Side-chain swaps in a minibinder against peroxiredoxin

The starting design was a helical minibinder of 74 residues, set against peroxiredoxin, a peroxide-reducing enzyme. All structures and effects on binding described here were computed, and none has been tested by experiment.

Target sequence: MHFVSPRQLLASNTMTDRNLADLEAKGHDGGQRGWTELSAGQAVVFVFVKVGCPCNVEFEPFFRRVEQLYRGSVRFAAVIDGTVEEAFEYADEMKVPYPVLADPECTLIRRFGVENGGYVVLLTRDGTVNGFWPGCSADGLRDLGRRIARLVMIEERPLDISGMPGPLITGCPFAL

Starting binder: MKELLEKAKKGEVTFNDVSDFFDGFRGKPKEKYSKEELKELAEAFEKNVFKKLLKGKSEKYFKRLFNKIIKKVQ

Structure prediction before any mutation:
Amino acid sequence: MHFVSPRQLLASNTMTDRNLADLEAKGHDGGQRGWTELSAGQAVVFVFVKVGCPCNVEFEPFFRRVEQLYRGSVRFAAVIDGTVEEAFEYADEMKVPYPVLADPECTLIRRFGVENGGYVVLLTRDGTVNGFWPGCSADGLRDLGRRIARLVMIEERPLDISGMPGPLITGCPFAL
Amino acid sequence: MKELLEKAKKGEVTFNDVSDFFDGFRGKPKEKYSKEELKELAEAFEKNVFKKLLKGKSEKYFKRLFNKIIKKVQ
């Protein structure tokens, strides 16, 4: 794991010009999933997962705390750089309660412009980037929760940050 | 394969080393490995990845991933 540099953060900001409201991918159940179904007219948080990275096991419980606080107010999905079978195995192991999209060629990962597992991207209901977090940290997950609350016009909910990393820790790089 | 084994000897296997190992076998590998090489690799994974890095967490999941690689290169 490594720290994200200021230049990596600046390069990530260029992805705010992207609109992803035409995305499609197979979910971990094998069914084709598109933006309309994934979003159901709401904003969507995407979490990026690298097959075989132990860091995903470390980060998942922390992200789940945010998901539990805001499920119903926004939608959630994961993107994994694996096959449908690999997406299913991850979802089953981690008990992921939202779609895990298979992206074995990293086509969707490249469209998002994300570099590593542990990346989180918040899209507006119209499919434009509202915010991005290159990895996991207590401050990053707090900021994610604040942006969700602001975007959907609810009060920010208190986040249990116990055990979360202080410094930003990225997951393993995708093979792009 | 050699990089993971070298780091295992030093007790220095990281999350990125594991990810790089799996990346090296995506698609259809060109080479096959001997039963002796695969045994050495399996022992390194057990000690350094499943028991040490993961501390037993999600062991079945990661063993499944590993075994798929072993089948490809056997």
């Amino acid at each position: 794991m490594h720290f994200v540099s200021p230049r990596q953060l600046l390069a990530s900001n260029t992805m705010t010009d992207r609109n992803l409201a035409d995305l499609e991918a197979k979910g971990h159940d094998g069914g084709q999933r598109g933006w309309t179904e994934l979003s159901a007219g709401q904003a969507v948080v995407f979490v990026f997962v690298k097959v075989g990275c132990p860091c995903n096991v470390e980060f998942e419980p922390f992200f789940r705390r945010v998901e539990q606080l805001y499920r119903g107010s926004v939608r959630f999905a994961a993107v994994i750089d694996g096959t449908v079978e690999e997406a299913f195995e991850y979802a089953d192991e981690m008990k992921v309660p939202y779609p895990v999209l298979a992206d074995p060629e990293c086509t969707l990962i490249r469209r998002f412009g994300v570099e590593n597992g542990g990346y989180v991207v918040l899209l507006t209901r119209d499919g434009t980037v509202n915010g991005f977090w290159p990895g996991c940290s207590a401050d990053g997950l707090r900021d994610l929760g604040r942006r969700i609350a602001r975007l959907v016009m609810i009060e920010e909910r208190p986040l249990d940050i116990s055990g979360m990393p202080g410094p930003l820790i990225t997951g393993c790089p995708f093979a792009l | 394969m050699k990089e993971l084994l070298e780091k295992a000897k030093k007790g220095e296997v990281t999350f990125n080393d594991v990810s790089d190992f799996f990346d090296g076998f995506r698609g259809k590998p060109k080479e096959k490995y001997s039963k002796e090489e695969l045994k050495e690799l399996a022992e390194a994974f057990e000690k350094n990845v499943f028991k040490k890095l993961l501390k037993g967490k999600s062991e079945k999941y990661f063993k499944r991933l590993f075994n798929k690689i072993i089948k490809k290169v056997q």

The binder sat mainly on its second and fourth helices. Its Phe15, Val18, Phe22, Leu54 and Phe62 gathered around the target's Gly52, Cys53 and Pro54. On one side, binder Asp23 and Arg26 formed salt bridges with target Lys50 and Asp81, respectively. On the other, binder Ser58, Tyr61 and Lys68 met an acidic target helix carrying Glu85, Glu89 and Glu93. Each design below was made from, and compared with, the best one so far, called the parent sequence.

1. Binder Ser19, which lay against target Cys172, was changed to Phe, and Ser58, hydrogen-bonded to target Glu93, to Asn. The modelled interaction became much weaker, and no reliable placement emerged. A phenyl ring may have been too bulky for the space around the serine.

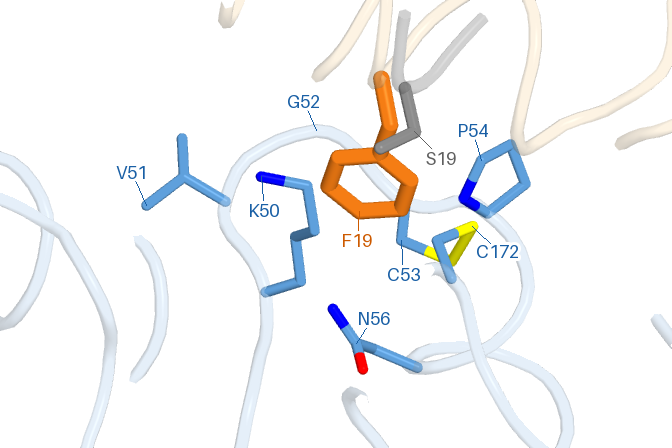
Ser19 to Phe near target Lys50, Pro54 and Cys172, with the old side chain gray, the new one orange and target residues blue. Only one of the repeated predictions is pictured each time, with dashes for its possible hydrogen bonds; the text follows the consensus of the predictions, so the two can differ.

2. The swaps were Val18 to Arg, Arg26 to Phe and Ser58 to Val. In the target, Val18 had touched Pro54, Arg26 had held Asp81, and Ser58 had bonded to Glu93. The calculation strongly disfavored this design and left its position uncertain. Putting charge beside a proline ring while removing polar partners from acidic residues plausibly suited neither surface.

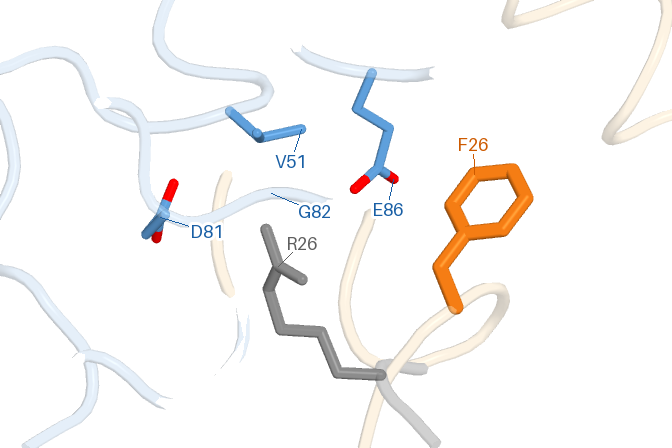
Arg26 to Phe beside target Val51, Asp81 and Glu86.

3. Phe15, packed against target Pro54, Cys55 and Glu58, became Ser, while Phe25 and Lys39, neither in steady contact, both became Leu. The modelled interaction weakened. Without a dependable pose, the loss could not be traced to any one swap.

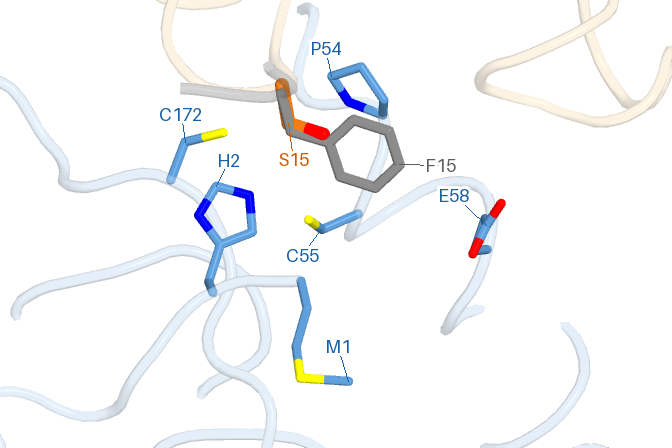
Phe15 to Ser near target Pro54, Cys55 and Glu58.

4. This design combined Asn16 to Gly with Leu54 to Ile. The asparagine had grazed target Cys172 and Pro173, and the leucine had rested on target Pro54. It was disfavored by the calculation, with no clear docking arrangement. Glycine can loosen a helix, and isoleucine branches closer to the backbone than leucine, so either might have disturbed the fit.

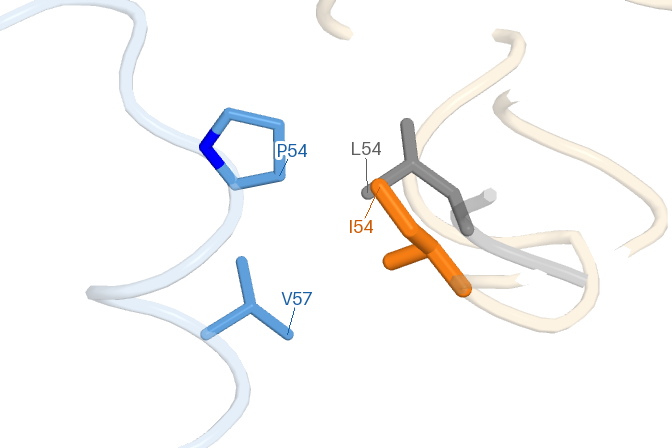
Binder Leu54 to Ile beside target Pro54 and Val57.

5. Asn16, at the fringe near target Cys172 and Pro173, went to Ile, and Ser58, the partner of target Glu93, went to Asn. The modelled interaction was essentially unchanged, and the parent sequence stayed. Ile16 now touched target His2, and Asn58 lay against target Val57. Since Asn58 was tolerated here, Phe19 became the likelier culprit in design 1.

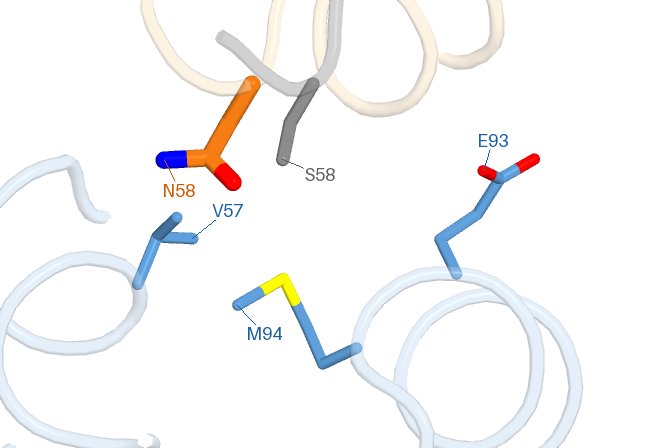
Ser58 to Asn among target Val57, Glu93 and Met94.

6. Lys57, barely reaching target Val57 and Glu58, was swapped to Asp, and Tyr61, lying on target Glu89, Tyr90 and Glu93, to Phe. A much weaker modelled interaction followed, without a trustworthy pose. The added negative charge may have been repelled by this acidic surface, and the tyrosine hydroxyl may also have mattered.

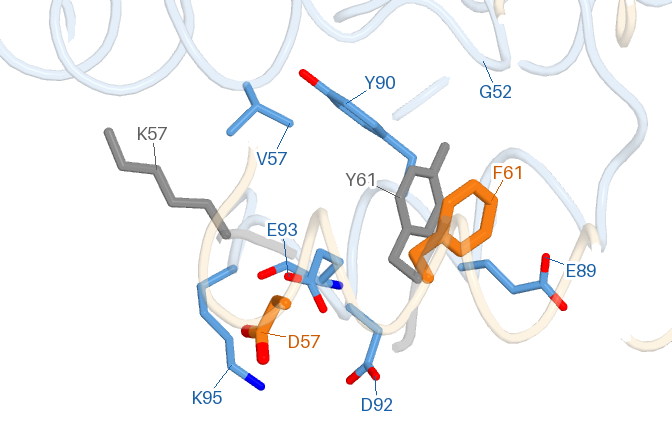
Tyr61 to Phe and Lys57 to Asp near target Val57, Glu89, Tyr90 and Glu93.

7. Phe15 to Arg altered a contact with target Pro54, while Asp23 to Leu and Arg26 to Asn replaced the partners of target Lys50 and Asp81. The design was heavily disfavored by the calculation and could not be placed reliably. Losing the neighboring salt bridges together was a plausible cause.

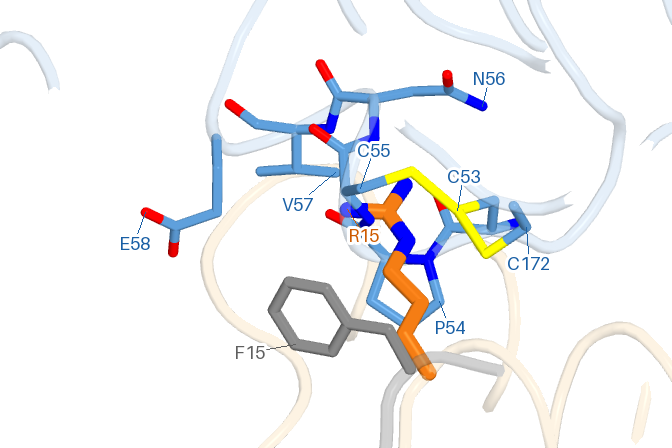
Phe15 to Arg near target Pro54, Cys55 and Glu58.

8. The fourth helix received Arg64 to Leu, Leu65 to Phe and Lys68 to Pro. Arg64 and Leu65 had only brushed the target, whereas Lys68 had paired with its Glu85 and Glu89. The modelled interaction fell sharply, leaving no convincing pose. Proline removed the charge and probably distorted the helix.

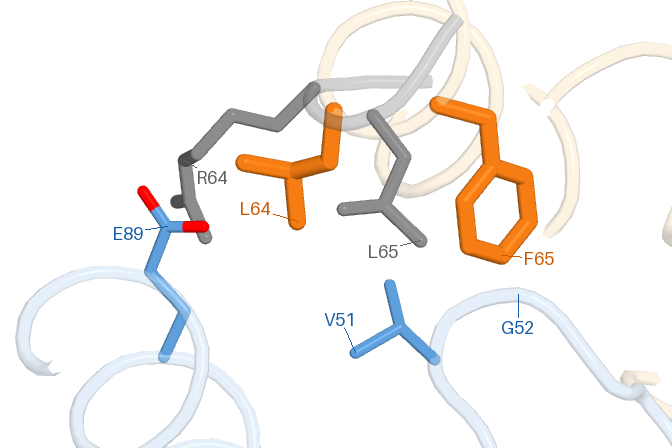
Leu65 to Phe and Arg64 to Leu near target Val51, Gly52 and Glu89.

9. Phe15 to Ser, at the contact with target Pro54, Cys55 and Glu58, was paired with Phe25 to Met, away from the interface. The calculation favored this design, which became the parent sequence. Ser15 still touched target Pro54. Binder Arg26 gained packing on target Glu86, Tyr61 bonded to the backbone of target Gly52, and Arg64 paired with target Asp92, although Ser58 let go of target Glu93. The binder may have settled differently with smaller side chains. The result also suggested that design 3 had suffered from its leucines rather than from Ser15 alone.

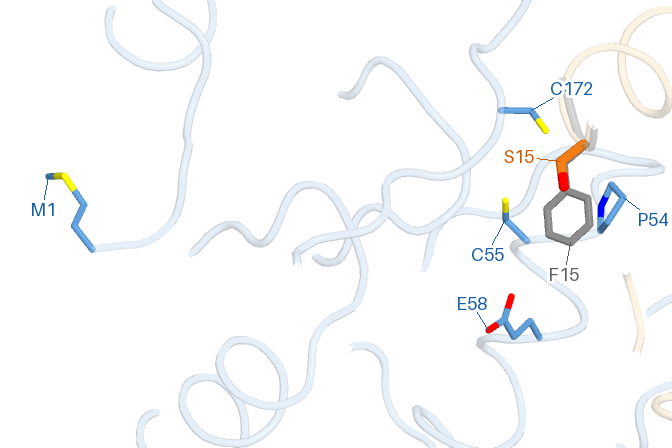
Phe15 to Ser beside target Pro54, Cys55 and Glu58.

10. Asp23, paired with target Lys50, became Lys, and Arg26, paired with target Asp81 and Glu86, became Phe. The modelled interaction was far weaker and the placement unresolved. Lys23 would have faced a like charge, and Phe26 offered the acids no compensating one.

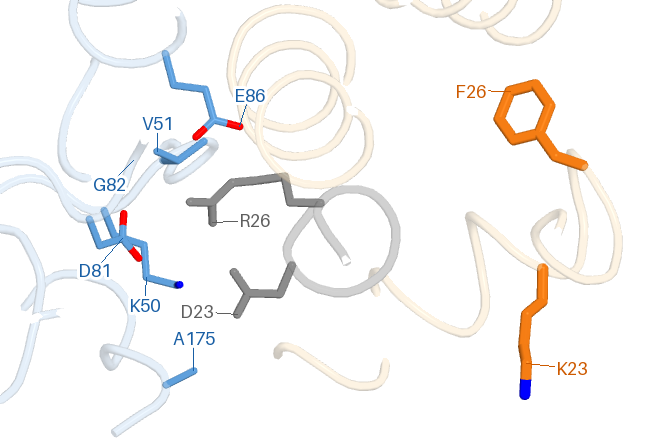
Arg26 to Phe and Asp23 to Lys near target Lys50, Asp81 and Glu86.

11. The second helix took Ser19 to Pro, Phe22 to Asp and Arg26 to His, at contacts with target Cys172, Gly52 and Asp81, respectively. The calculation went strongly against the design and found no firm pose. A proline within the helix, a charge in the packed center and a shorter, mostly neutral residue at position 26 could each have contributed.

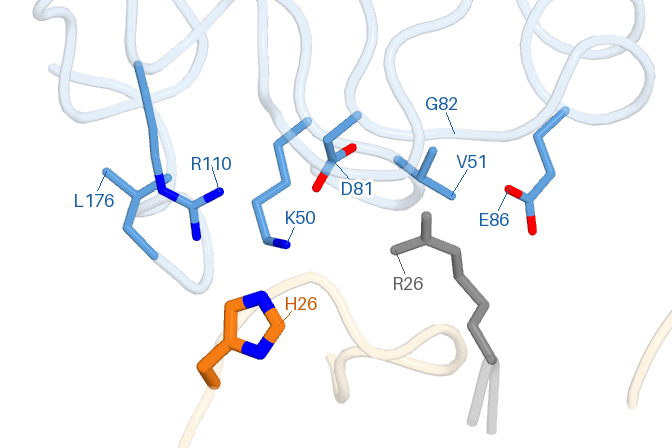
Arg26 to His near target Val51, Asp81 and Glu86.

12. Ser19, on target Cys172, was changed to Glu, Phe22, on target Gly52, to Ile, and Lys57, without a steady partner, to Arg. Again the modelled interaction weakened greatly, with no reliable arrangement. Glutamate may have crowded the serine's site, or isoleucine may have fitted poorly against the target loop.

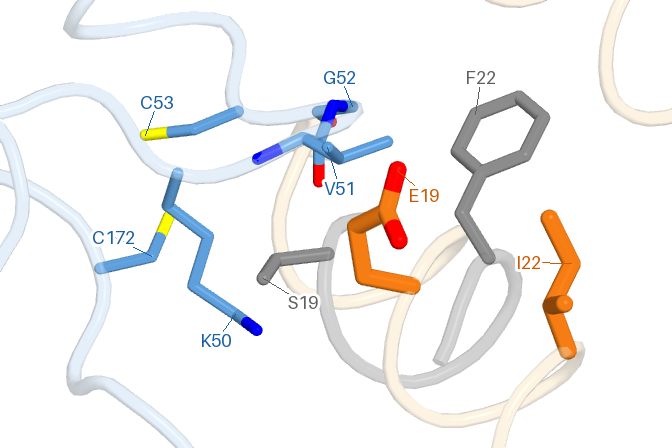
Ser19 to Glu and Phe22 to Ile near target Lys50, Gly52 and Cys172.

13. Lys51, which had no steady target contact, became Pro, and Arg64, salt-bridged to target Asp92 and Glu93, became His. The modelled interaction grew much stronger, and both swaps entered the parent sequence. His64 hydrogen-bonded to target Glu89, binder Lys57 packed on target Val57, and Ser58 regained target Glu93, while Tyr61 lost its bond to target Gly52. Pro51 stayed off the target but may have reshaped the third helix and the following loop. The two effects could not be separated.

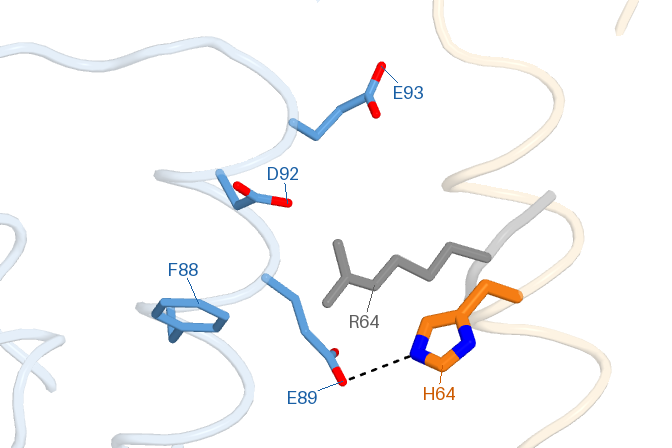
Arg64 to His near target Glu89, Asp92 and Glu93.

14. Phe22 to Leu changed the contact with target Gly52, and Leu54 to Ile changed that with target Pro54 and Val57. This pairing was strongly disfavored by the calculation, and its pose was uncertain. Ile54 had also appeared in design 4, which cast suspicion on its branching.

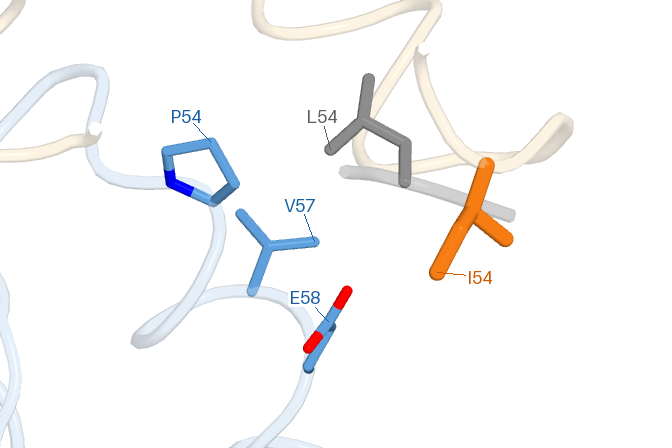
Binder Leu54 to Ile near target Pro54, Val57 and Glu58.

15. Phe22, on target Gly52, went to Leu, Gly24, outside the interface, to Val, and His64, bonded to target Glu89, back to Arg. The modelled interaction strengthened, making this the parent sequence. Leu22 packed on target Lys50, Gly52 and Cys53, and binder Ser19 gained hydrogen bonds to target Lys50 and the Pro173 backbone. Ser15 left target Pro54, Val24 made no steady contact, and Arg64 only grazed target Glu89. Leucine perhaps let the helix nestle closer, while replacing glycine may have steadied it. The tolerance of Leu22 pointed further toward Ile54 as the trouble in design 14.

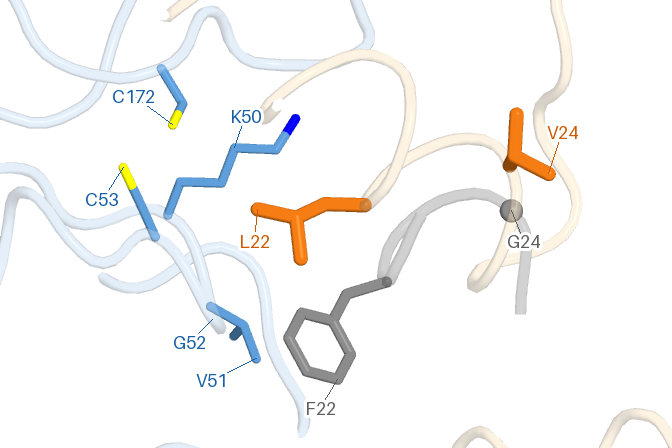
Phe22 to Leu and Gly24 to Val, with target Lys50, Gly52, Cys53 and Cys172.

16. Tyr61, spread over target Glu89, Tyr90 and Glu93, became Pro, and Lys68, paired with target Glu85 and Glu89, became Arg. The result was a far weaker modelled interaction. The binder shifted, with Pro61 touching only target Glu93 and Arg68 pairing with target Glu89 and Asp92. Binder Val18 and Ser19 lost their packing on target Pro54 and Cys172, respectively. Removing the broad ring probably helped unseat the interface.

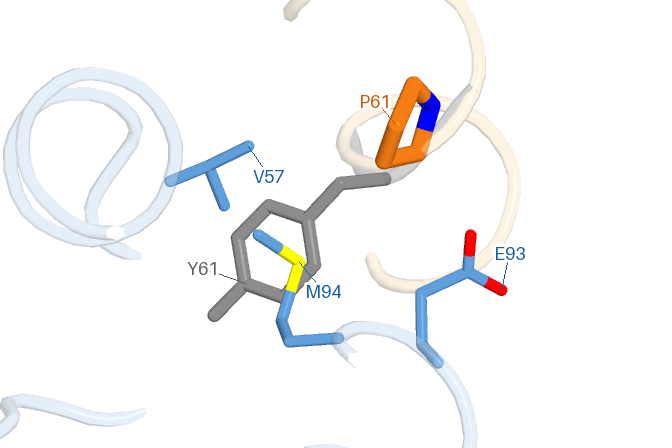
Tyr61 to Pro near target Val57, Glu93 and Met94.

17. The swaps were Ser19 to Asn, Arg26 to Glu and Phe50 to Met. In the target, Ser19 had bonded to Lys50 and Pro173, Arg26 had paired with Asp81 and Glu86, and Phe50 had touched Pro54. The calculation strongly disfavored the design and gave no dependable pose. Glu26 likely turned attraction into repulsion, and Asn19 may have outgrown its site.

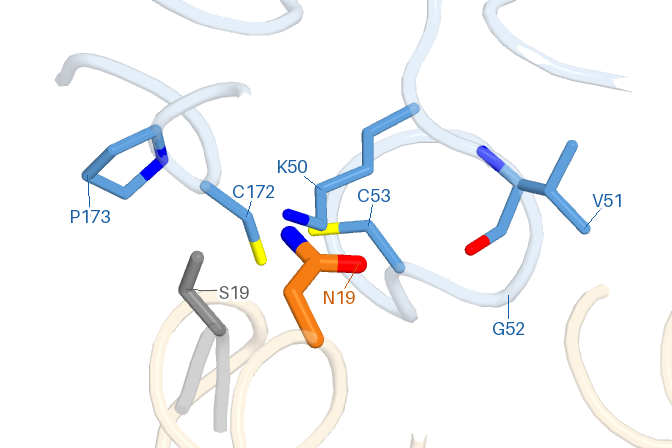
Ser19 to Asn near target Lys50, Cys172 and Pro173.

Design 15 was the best overall, with a confidently modelled interface and a predicted interaction much stronger than at the start. It carried Phe15 to Ser, Phe22 to Leu, Gly24 to Val, Phe25 to Met and Lys51 to Pro.

Final binder: MKELLEKAKKGEVTSNDVSDFLDVMRGKPKEKYSKEELKELAEAFEKNVFPKLLKGKSEKYFKRLFNKIIKKVQ

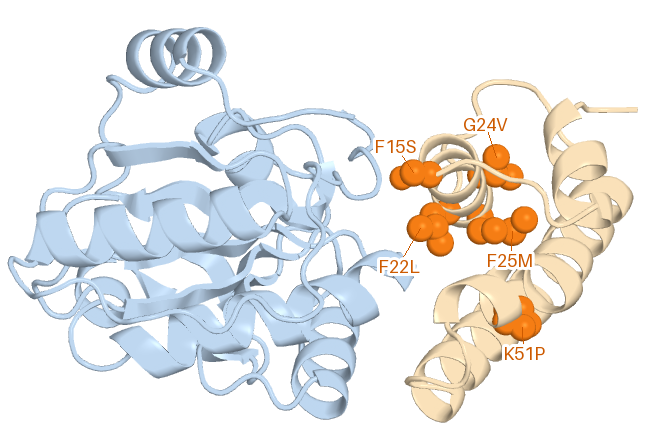
The final complex, with the target pale blue, the binder pale orange and side chains that differ from the start as orange spheres.

For this target, the predictions favored a nonpolar cover over its Gly52, Cys53 and Pro54, supplied by binder Val18, Leu22, Phe50, Leu53, Leu54, Phe62 and Leu65. They favored a small hydrogen-bonding serine at binder position 19, near target Lys50 and Pro173, and a broad tyrosine at 61 against the acidic helix. Complementary charges framed this center: binder Asp23 for target Lys50, Arg26 for target Asp81 and Glu86, and Lys68 for target Glu85 and Glu89. Binder positions 15, 58 and 64 allowed more than one side chain.

Because swaps always came in groups, the cautions remain inferences. The predictions argued against replacing Ser19, Asp23, Arg26 or Tyr61, putting isoleucine at 54 or charge at 18 or 22, and introducing proline at the contact positions 19, 61 and 68, although proline at 51, off the interface, was part of the most favored design.